Side-chain substitutions in a minibinder designed against a bacterial ferredoxin

The target was a bacterial ferredoxin, represented by the sequence: MEIKPGTEAGDILRSLGHTNLQRHIFLCCDQTKDKCCSRQKSNEAWEYLKRRLNETGLAKDGRVFRTKANCLRVCTDGPIAVVYPDNVWYRSCDEAVLEKIIQEHLIKGIPVKEYRID

The starting minibinder had the sequence: SLELDLDQFDLDEDNKEDYRAMMALYKEGKATAELVNLNMAALMPGDKNAEGFEKMEELAADPNMSPEEKVAKAREMLEKALEEAKSS

A model of the two together, with the target as the first chain:
Amino acid sequence: MEIKPGTEAGDILRSLGHTNLQRHIFLCCDQTKDKCCSRQKSNEAWEYLKRRLNETGLAKDGRVFRTKANCLRVCTDGPIAVVYPDNVWYRSCDEAVLEKIIQEHLIKGIPVKEYRID
Amino acid sequence: SLELDLDQFDLDEDNKEDYRAMMALYKEGKATAELVNLNMAALMPGDKNAEGFEKMEELAADPNMSPEEKVAKAREMLEKALEEAKSS
Repeated sequence: MEIKPGTEAGDILRSLGHTNLQRHIFLCCDQTKDKCCSRQKSNEAWEYLKRRLNETGLAKDGRVFRTKANCLRVCTDGPIAVVYPDNVWYRSCDEAVLEKIIQEHLIKGIPVKEYRID
Repeated sequence: SLELDLDQFDLDEDNKEDYRAMMALYKEGKATAELVNLNMAALMPGDKNAEGFEKMEELAADPNMSPEEKVAKAREMLEKALEEAKSS
């Protein structure tokens, strides 16, 4: 959810810390099998995700958590990611797609429709 | 304590770090039981992640369990899976 600049109610809620909406992104990094994509490709995506969440401050601020998962039950069009609590699933999560997810979904609260599976 | 000592298991260091961070936030009331349990499901060895995610979603939907009971159950499931992997 993005609270627009200049809304008085939004500013008040932020100052009270009430609107710290946490999200958790799980990325498929199957270290034992090449089911959804190669292990190298998924490891590269994971390292990108981890680095970018730190650089944007999202991880440090406790706004966004990330977990490396072995299998998310979707074994094609990887790397696969899911964002909770929204329960939004993404395909083809290379670095470019992950950056879009970070900027649009994780920062602005707007899912990236182009890469959604559901 | 609800928190497992993950150093006794052969786990990815990123997974251990992320688990500890999630548990700390849960103890502070800053993370939901559902998110903490999904994090634990992702730590399950091999191809048990998918089954784990499914079971944690079932726990989240159970109206007869408190959040604390759901976390305790998830911890029990994770510990069992990790112990079985050590024995294999």

All structures and binding effects described here were inferred by computation, not measured.

1. Carrying Asp14→Ile, the binder was predicted to be far weaker than the starting design, which remained the reference. In the binder's first helix, Asp14 had formed salt bridges with target Lys50 and Lys68 and a hydrogen bond to target Trp46, despite lying near the like-charged target Glu47. The variant could not be placed reliably on the target. Isoleucine offers neither a charge nor a hydrogen-bonding group, which probably made it a poor partner for the lysines.

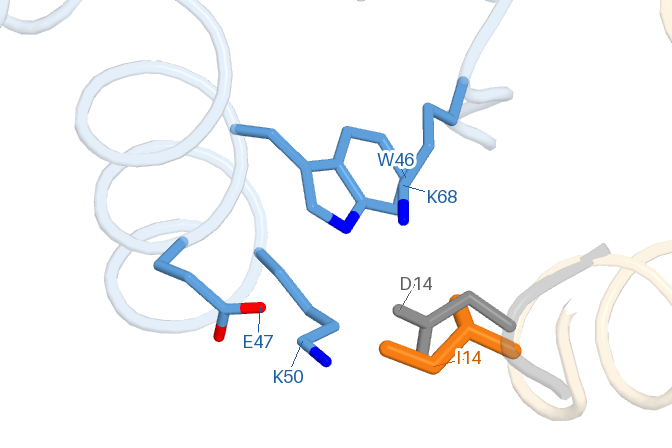
Binder Asp14→Ile is shown beside target Trp46, Glu47, Lys50 and Lys68, with the old side chain gray, the new one orange and the target residues blue. In every panel, a dashed line is a polar contact in that particular model; the text goes by what most predictions agree on, which may be fewer bonds.

2. Once Asn49→Tyr and Phe53→Val were introduced, the binder was expected to hold the target more loosely, and the reference was kept. In the third helix, Asn49 had hydrogen-bonded to the backbone of target Asn70 and Cys71, while Phe53 had rested against target Phe26 and Leu72. No dependable arrangement emerged for the variant. Valine may have been too short for that hydrophobic surface, or tyrosine too bulky beside the target loop.

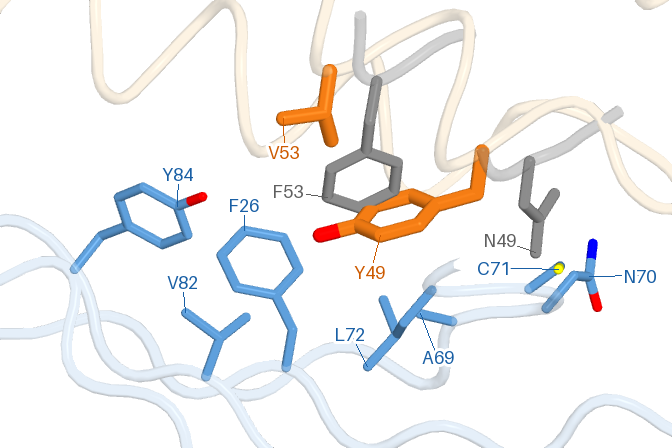
Binder Asn49→Tyr and Phe53→Val are shown with target Phe26, Asn70, Cys71 and Leu72.

3. With Asp47→Gly and Asn49→Val in place, the variant was predicted to outperform the reference, and both substitutions were carried forward. Loop residue Asp47 had made no lasting contact, and glycine only grazed target Cys71 and Arg73. Val49 exchanged the asparagine's hydrogen bonds for packing against target Asn70 and Leu72. The binder shifted, so that its Ala42 gained a backbone-to-backbone hydrogen bond with target Asn70, its Asp14 and Leu35 packed against target Lys68 and His24, respectively, and its Ala50 left target Arg73. Either added nonpolar contact or a more flexible loop could have been responsible.

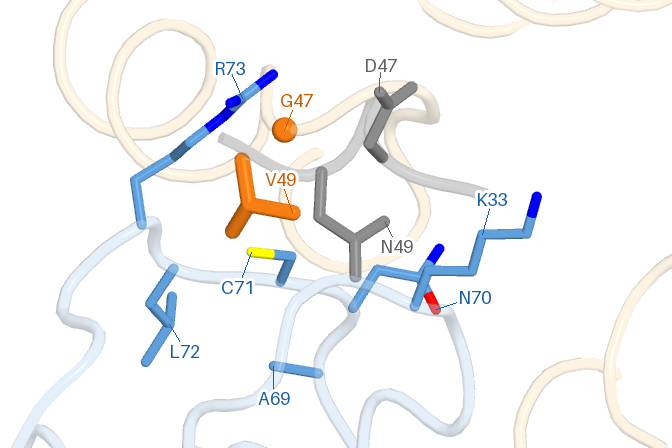
Binder Asp47→Gly and Asn49→Val are shown with target Asn70, Cys71, Leu72 and Arg73.

4. In comparison to the new reference, the binder carrying Glu28→Ala showed a loss of predicted affinity and was set aside. Neither side chain at this first-helix position engaged the target steadily. The binder nevertheless moved: its Asp18 and Ala21 replaced its Leu25 and Leu35 against target Phe65, its Leu25 met target Leu16, and its Asp14 lost packing against target Lys68. The contacts did not explain why this substitution mattered.

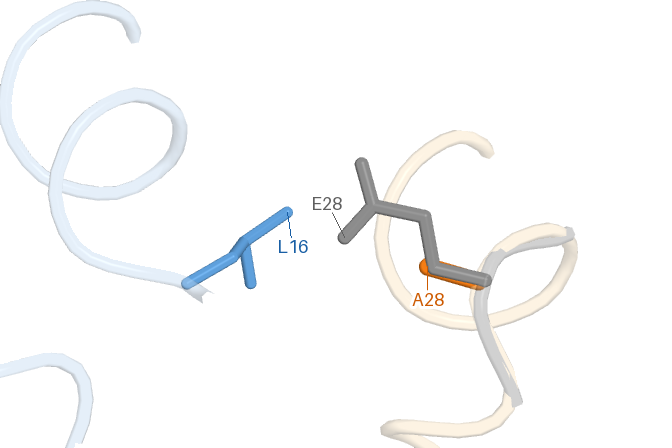
Binder Glu28→Ala is shown with target Leu16.

5. According to the model, Asn39→Thr likely diminished binding greatly, and it was not retained. From the second helix, Asn39 had hydrogen-bonded to target Thr67. The variant's position on the target was uncertain, but the shorter, branched threonine may have been unable to reach the same partner.

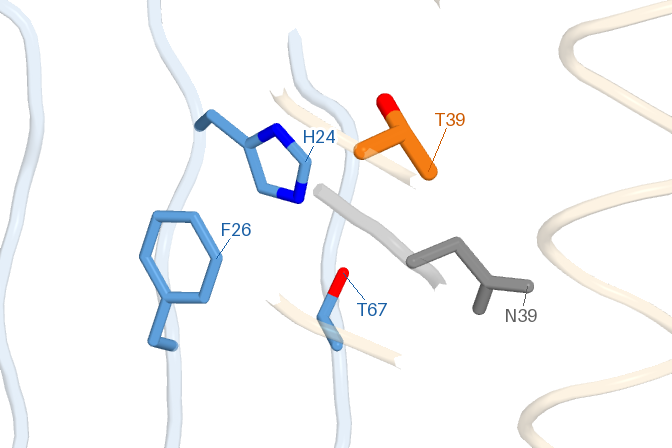
Binder Asn39→Thr is shown with target His24, Phe26 and Thr67.

6. Carrying Asp12→Tyr, Ala50→Leu and Glu57→Arg, the binder was predicted to be weaker than the reference, which stood. In a binder loop, Tyr12 still lay against target Lys68 but could not reproduce the aspartate's salt bridge. In the third helix, Leu50 reached target Trp89, whereas alanine had only brushed target Leu72, and Arg57 kept the glutamate's packing against target Tyr84 without its hydrogen bond. As the binder shifted, its Asp14 also lost the salt bridge to target Lys68, and its Leu35 left target Phe65. Weaker charge pairing was a plausible cause, although no substitution was isolated.

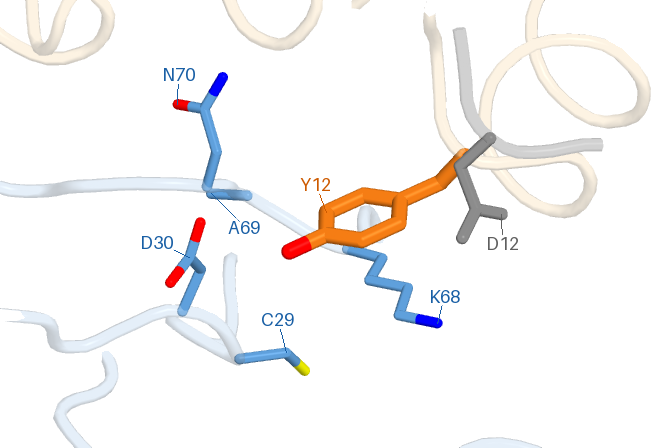
Binder Asp12→Tyr is shown with target Lys68, Ala69 and Asn70.

7. Once Asp18→Gln, Glu34→Ile and Asn39→Ala were introduced, the binder was expected to hold the target far more loosely, and none was kept. The complex could not be modelled with confidence. Glutamine removed the first-helix charge that had paired with target Arg66, and alanine removed the amide that had bonded to target Thr67. Binder Glu34, in the second helix, had no stable partner, so the two polar losses were the more obvious suspects.

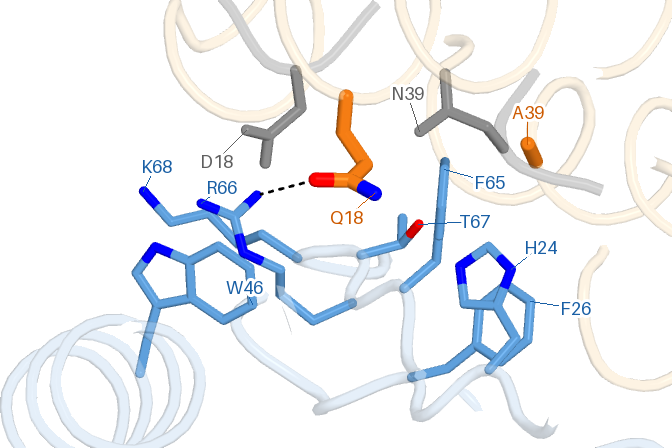
Binder Asp18→Gln and Asn39→Ala are shown with target His24, Arg66 and Thr67.

8. With Met44→Phe, Gly47→Ser and Phe53→Leu in the variant, the reference remained by far the better predicted binder. In the reference, loop residue Met44 had hydrogen-bonded through its backbone to target Asn70, Gly47 had skimmed target Cys71 and Arg73, and Phe53 had nestled among target Phe26, Leu72, Val82 and Tyr84. The variant had no trustworthy placement. A disturbed loop, the loss of the aromatic ring, or both could have accounted for the decline.

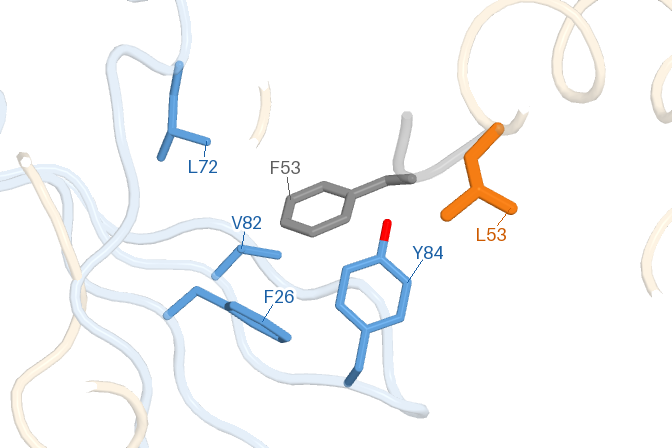
Binder Phe53→Leu is shown with target Phe26, Leu72, Val82 and Tyr84.

9. Relative to the reference, the binder carrying Leu35→Trp showed a large loss of computed affinity and was discarded. Leu35, in the second helix, had fitted against target Gln22, His24 and Phe65. No reliable binding geometry was found with tryptophan, whose large, rigid ring probably needed more room than this part of the interface allowed.

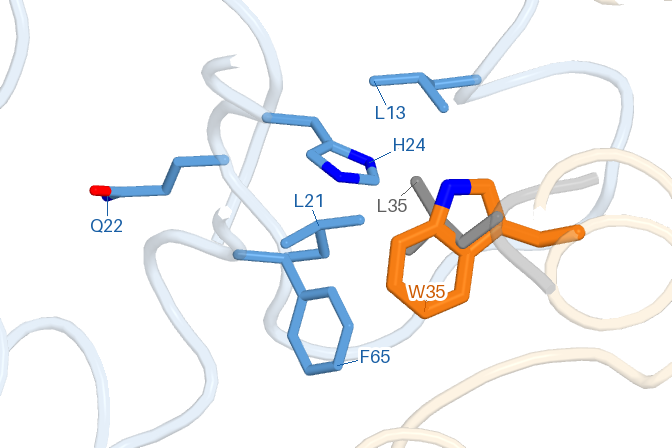
Binder Leu35→Trp is shown with target Leu21, Gln22, His24 and Phe65.

10. By the model's account, Leu38→Arg, Phe53→Val and Glu57→Ile together likely weakened binding severely, leaving the reference unchanged. Leu38, in the second helix, had covered target Phe26 and Tyr84 alongside binder Phe53, while binder Glu57 had hydrogen-bonded to the same tyrosine. The variant's orientation was unresolved. It put a charge at a hydrophobic position, shortened a neighbouring side chain and removed a polar partner, any of which might have been costly.

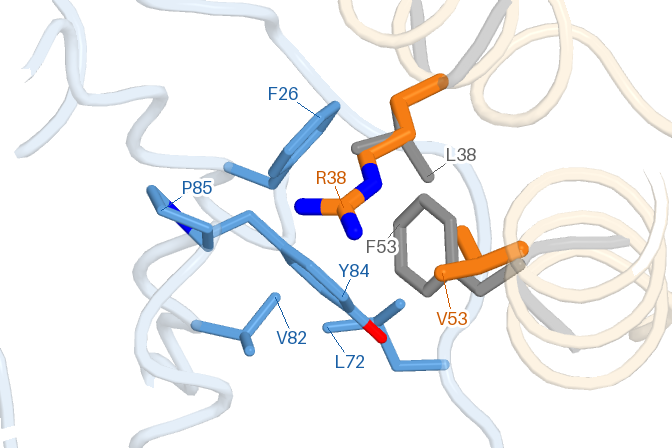
Binder Leu38→Arg and Phe53→Val are shown with target Phe26, Leu72, Val82 and Tyr84.

11. Carrying Glu57→Phe, the binder was predicted to be weaker than the reference and was not taken further. Phenylalanine still leaned against target Tyr84 but lacked the glutamate's hydrogen bond. Binder Leu25, Leu35 and Leu38 also lost their packing against target Phe65, His24 and Phe26, respectively. An aromatic contact thus appeared not to compensate for a polar partner to the tyrosine.

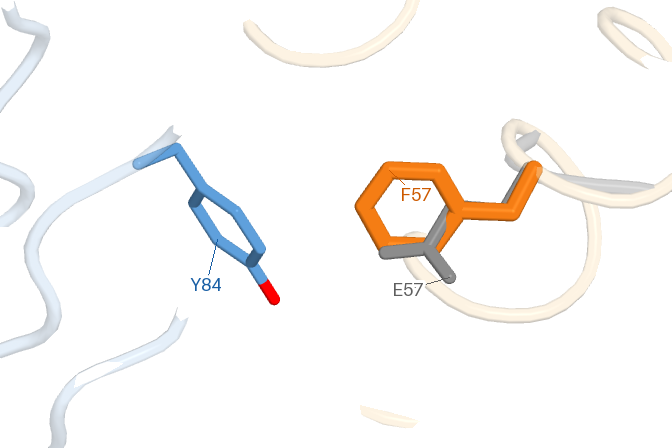
Binder Glu57→Phe is shown with target Tyr84.

12. Once Asp18→Tyr was introduced, the binder was expected to attach much more loosely, and the aspartate was retained. The substitution removed the carboxylate that had formed a salt bridge with target Arg66, and the variant found no well-defined seat on the target. This single change suggested that binder position 18 mattered in its own right, whether through charge, small size or both.

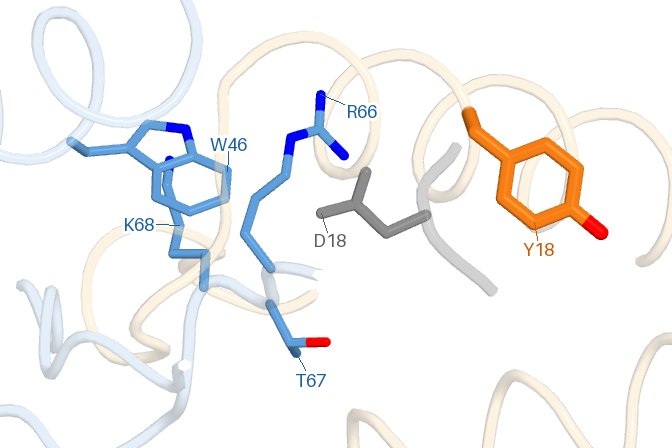
Binder Asp18→Tyr is shown with target Trp46, Arg66, Thr67 and Lys68.

13. When Gly46→Asn, Val49→Leu and Ala50→Trp were combined, the reference remained much the better binder in the prediction. The backbone of loop residue Gly46 had hydrogen-bonded to target Arg73, whereas Asn46 merely grazed target Thr32. Binder Leu49 kept contact with target Leu72 but not Asn70, and binder Trp50 spread across target Leu72, Arg73 and Trp89. The binder shifted, its Leu35 leaving target His24 and Phe65 for Leu21 and its Ala42 leaving target Ala69. The added bulk may have gained local contact at the expense of the wider fit.

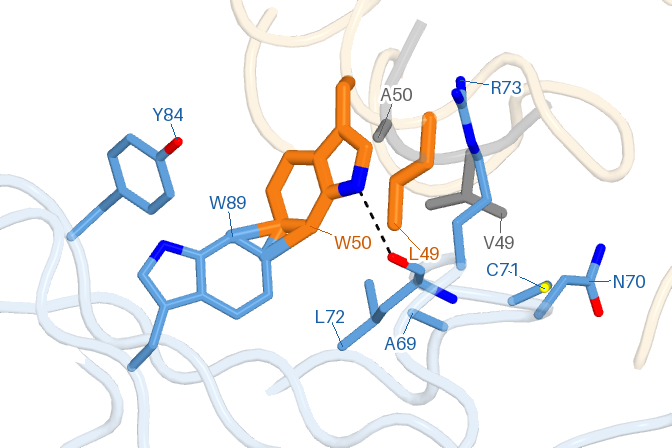
Binder Val49→Leu and Ala50→Trp are shown with target Asn70, Leu72, Arg73 and Trp89.

14. Compared with the reference, the binder carrying Asp14→Gly and Asn39→Tyr showed a steep fall in modelled affinity and was dropped. No credible complex was obtained. Glycine removed the side chain that had engaged target Trp46, Lys50 and Lys68, and tyrosine placed a large ring where asparagine had bonded to target Thr67. Both binder positions had already been sensitive to single substitutions, so either could have contributed.

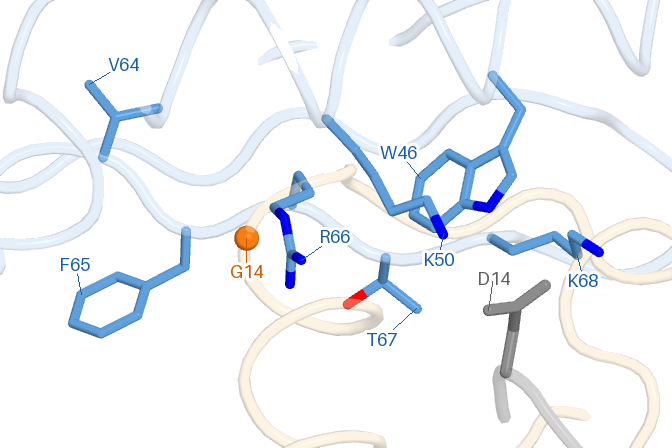
Binder Asp14→Gly is shown with target Trp46, Lys50 and Lys68.

15. According to the model, Leu35→Ser likely enhanced binding, and this variant became the reference. Where leucine had pressed against target Gln22, His24 and Phe65, serine made only glancing contact with target Leu21 and His24, and binder Ala21 now settled against target Phe65. Together with the tryptophan result, this suggested that a small side chain at binder position 35 let the surrounding surfaces fit more comfortably.

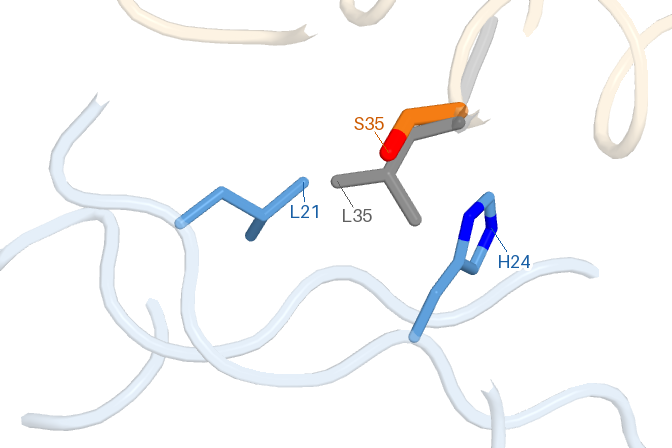
Binder Leu35→Ser is shown with target Leu21 and His24.

16. Carrying Asn39→Thr, now alongside Ser35, the binder was predicted to be weaker than the reference, which was kept. Asparagine had lain against target His24 and hydrogen-bonded to target Thr67, whereas threonine scarcely reached those residues or target Phe26. Binder Phe53 also lost its packing against target Leu72. The decline was milder than in the fifth variant, and again probably reflected the missing asparagine contacts.

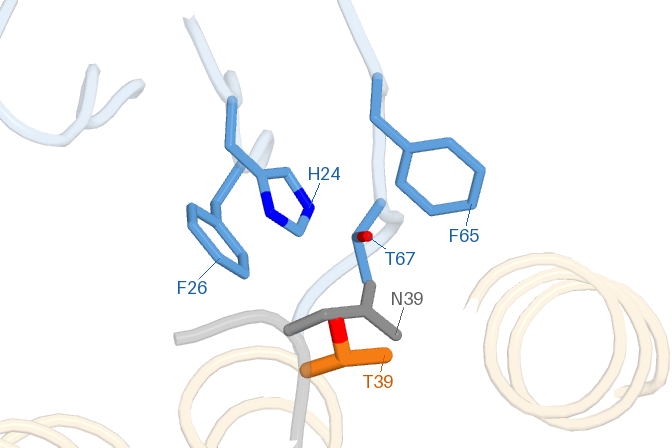
Binder Asn39→Thr is shown with target His24, Phe26, Phe65 and Thr67.

17. Once Asn15→Gln, Glu34→Gln and Asn39→Thr were introduced, the binder was expected to hold the target more tightly, and all three passed into the reference. In the first helix, Gln15 preserved the asparagine's hydrogen bond to the backbone of target Lys68, packed against that residue and added a hydrogen bond to target Asn70. Binder Gln34, like the glutamate, had no steady partner, and Thr39 again touched the target only lightly. The binder shifted, its Lys30 backbone bonding to target Gln22 and its Ala31 and Ser35 replacing its Ala21 against target Phe65. Because threonine alone had been unfavorable, the gain presumably depended on one or both glutamines, with the longer reach of Gln15 the more visible explanation.

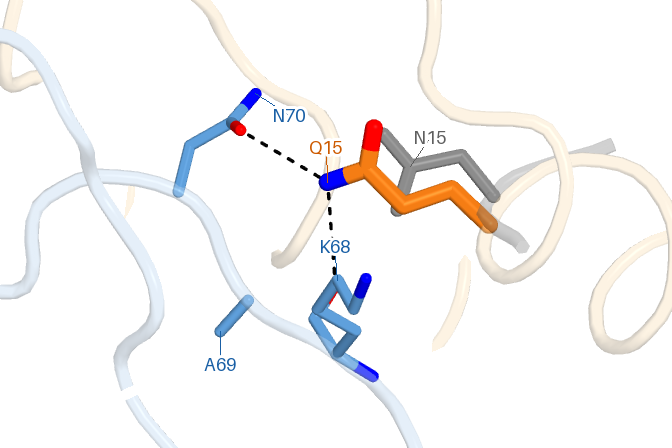
Binder Asn15→Gln is shown with target Lys68, Ala69 and Asn70.

18. With Ala42→Tyr and Ala50→Leu in the variant, the reference remained the better predicted binder by a wide margin. In the second helix, Tyr42 kept the alanine's contacts with target Phe26 and Ala69 and added Thr67, but the backbone hydrogen bonds from binder positions 42 and 43 to target Asn70 disappeared. Binder Leu50 packed against target Leu72, Arg73 and Trp89, which alanine had only brushed. Binder Ser35, Phe53 and Glu57 gained contacts with target His24, Trp89 and Asn87, respectively, while binder Asp12 and Asp14 lost packing against target Lys68. The larger side chains may have prevented the close approach that backbone bonding required.

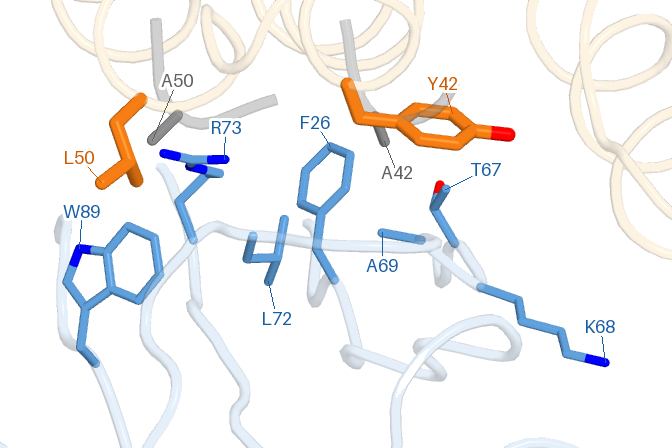
Binder Ala42→Tyr and Ala50→Leu are shown with target Phe26, Thr67, Ala69, Leu72, Arg73 and Trp89.

19. In comparison to the reference, the binder carrying Thr32→Ser and Ser87→Asn showed essentially no change in predicted affinity, and neither substitution was adopted. Binder position 32 lay in a loop and position 87 in the fourth helix, and neither engaged the target steadily before or after. Binder Phe53 gained contact with target Val82, without evident benefit.

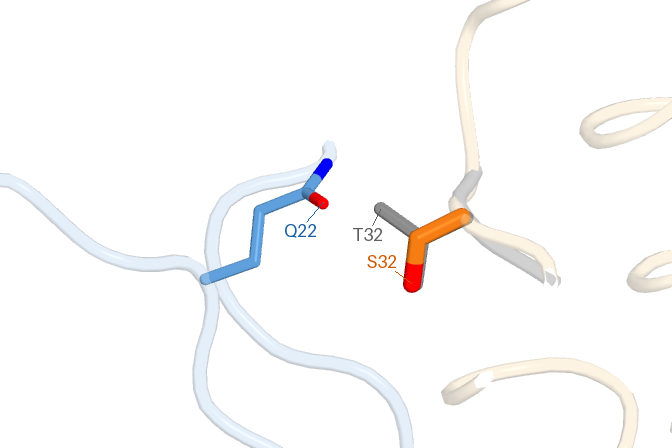
Binder Thr32→Ser is shown with target Gln22.

The best design overall was the seventeenth variant, which combined Asn15→Gln, Glu34→Gln, Leu35→Ser, Asn39→Thr, Asp47→Gly and Asn49→Val. It was predicted to bind far better than the starting design, and its interface was modelled with confidence.

Its sequence was: SLELDLDQFDLDEDQKEDYRAMMALYKEGKATAQSVNLTMAALMPGGKVAEGFEKMEELAADPNMSPEEKVAKAREMLEKALEEAKSS

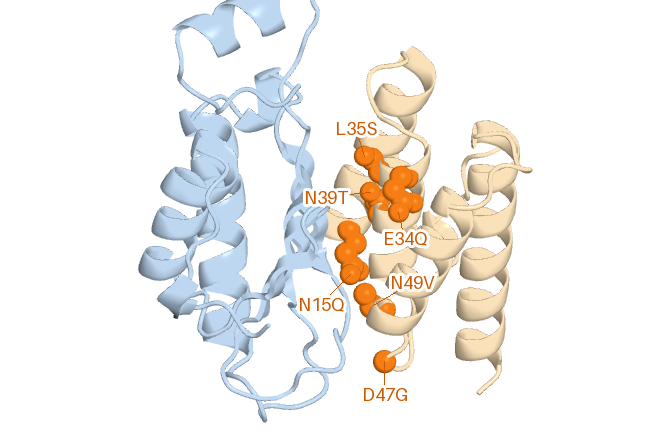
The whole final complex is shown with the target pale blue, the binder pale orange and the side chains that differ from the starting design as orange spheres.

Taken together, the predictions favored short acidic side chains opposite the target's basic residues: binder Asp12 and Asp14 at target Lys68, Asp14 also at target Lys50, and binder Asp18 at target Arg66. Single substitutions supported this at positions 14 and 18. Over the hydrophobic surface formed by target Phe26, Leu72 and Tyr84, the favored design kept Leu38 and Phe53, although these were varied only in combinations, with its Glu57 hydrogen-bonding to the tyrosine. Binder Met22, Leu25, Ala31 and a preferably small residue at position 35 lay against target Phe65.

At the target loop from Asn70 to Leu72, the predictions favored a close fit, provided by binder Gln15, a compact Val49 and backbone hydrogen bonds from binder Ala42, Leu43 and Met44. At binder position 39, asparagine was preferred to threonine in direct comparisons, and threonine appeared in an improved design only alongside Gln15 and Gln34. The predictions disfavored replacing the interface carboxylates, placing tryptophan at binder position 35, and combinations that shrank binder Phe53 or enlarged binder Ala42 or Ala50, even when the larger side chains touched more of the target.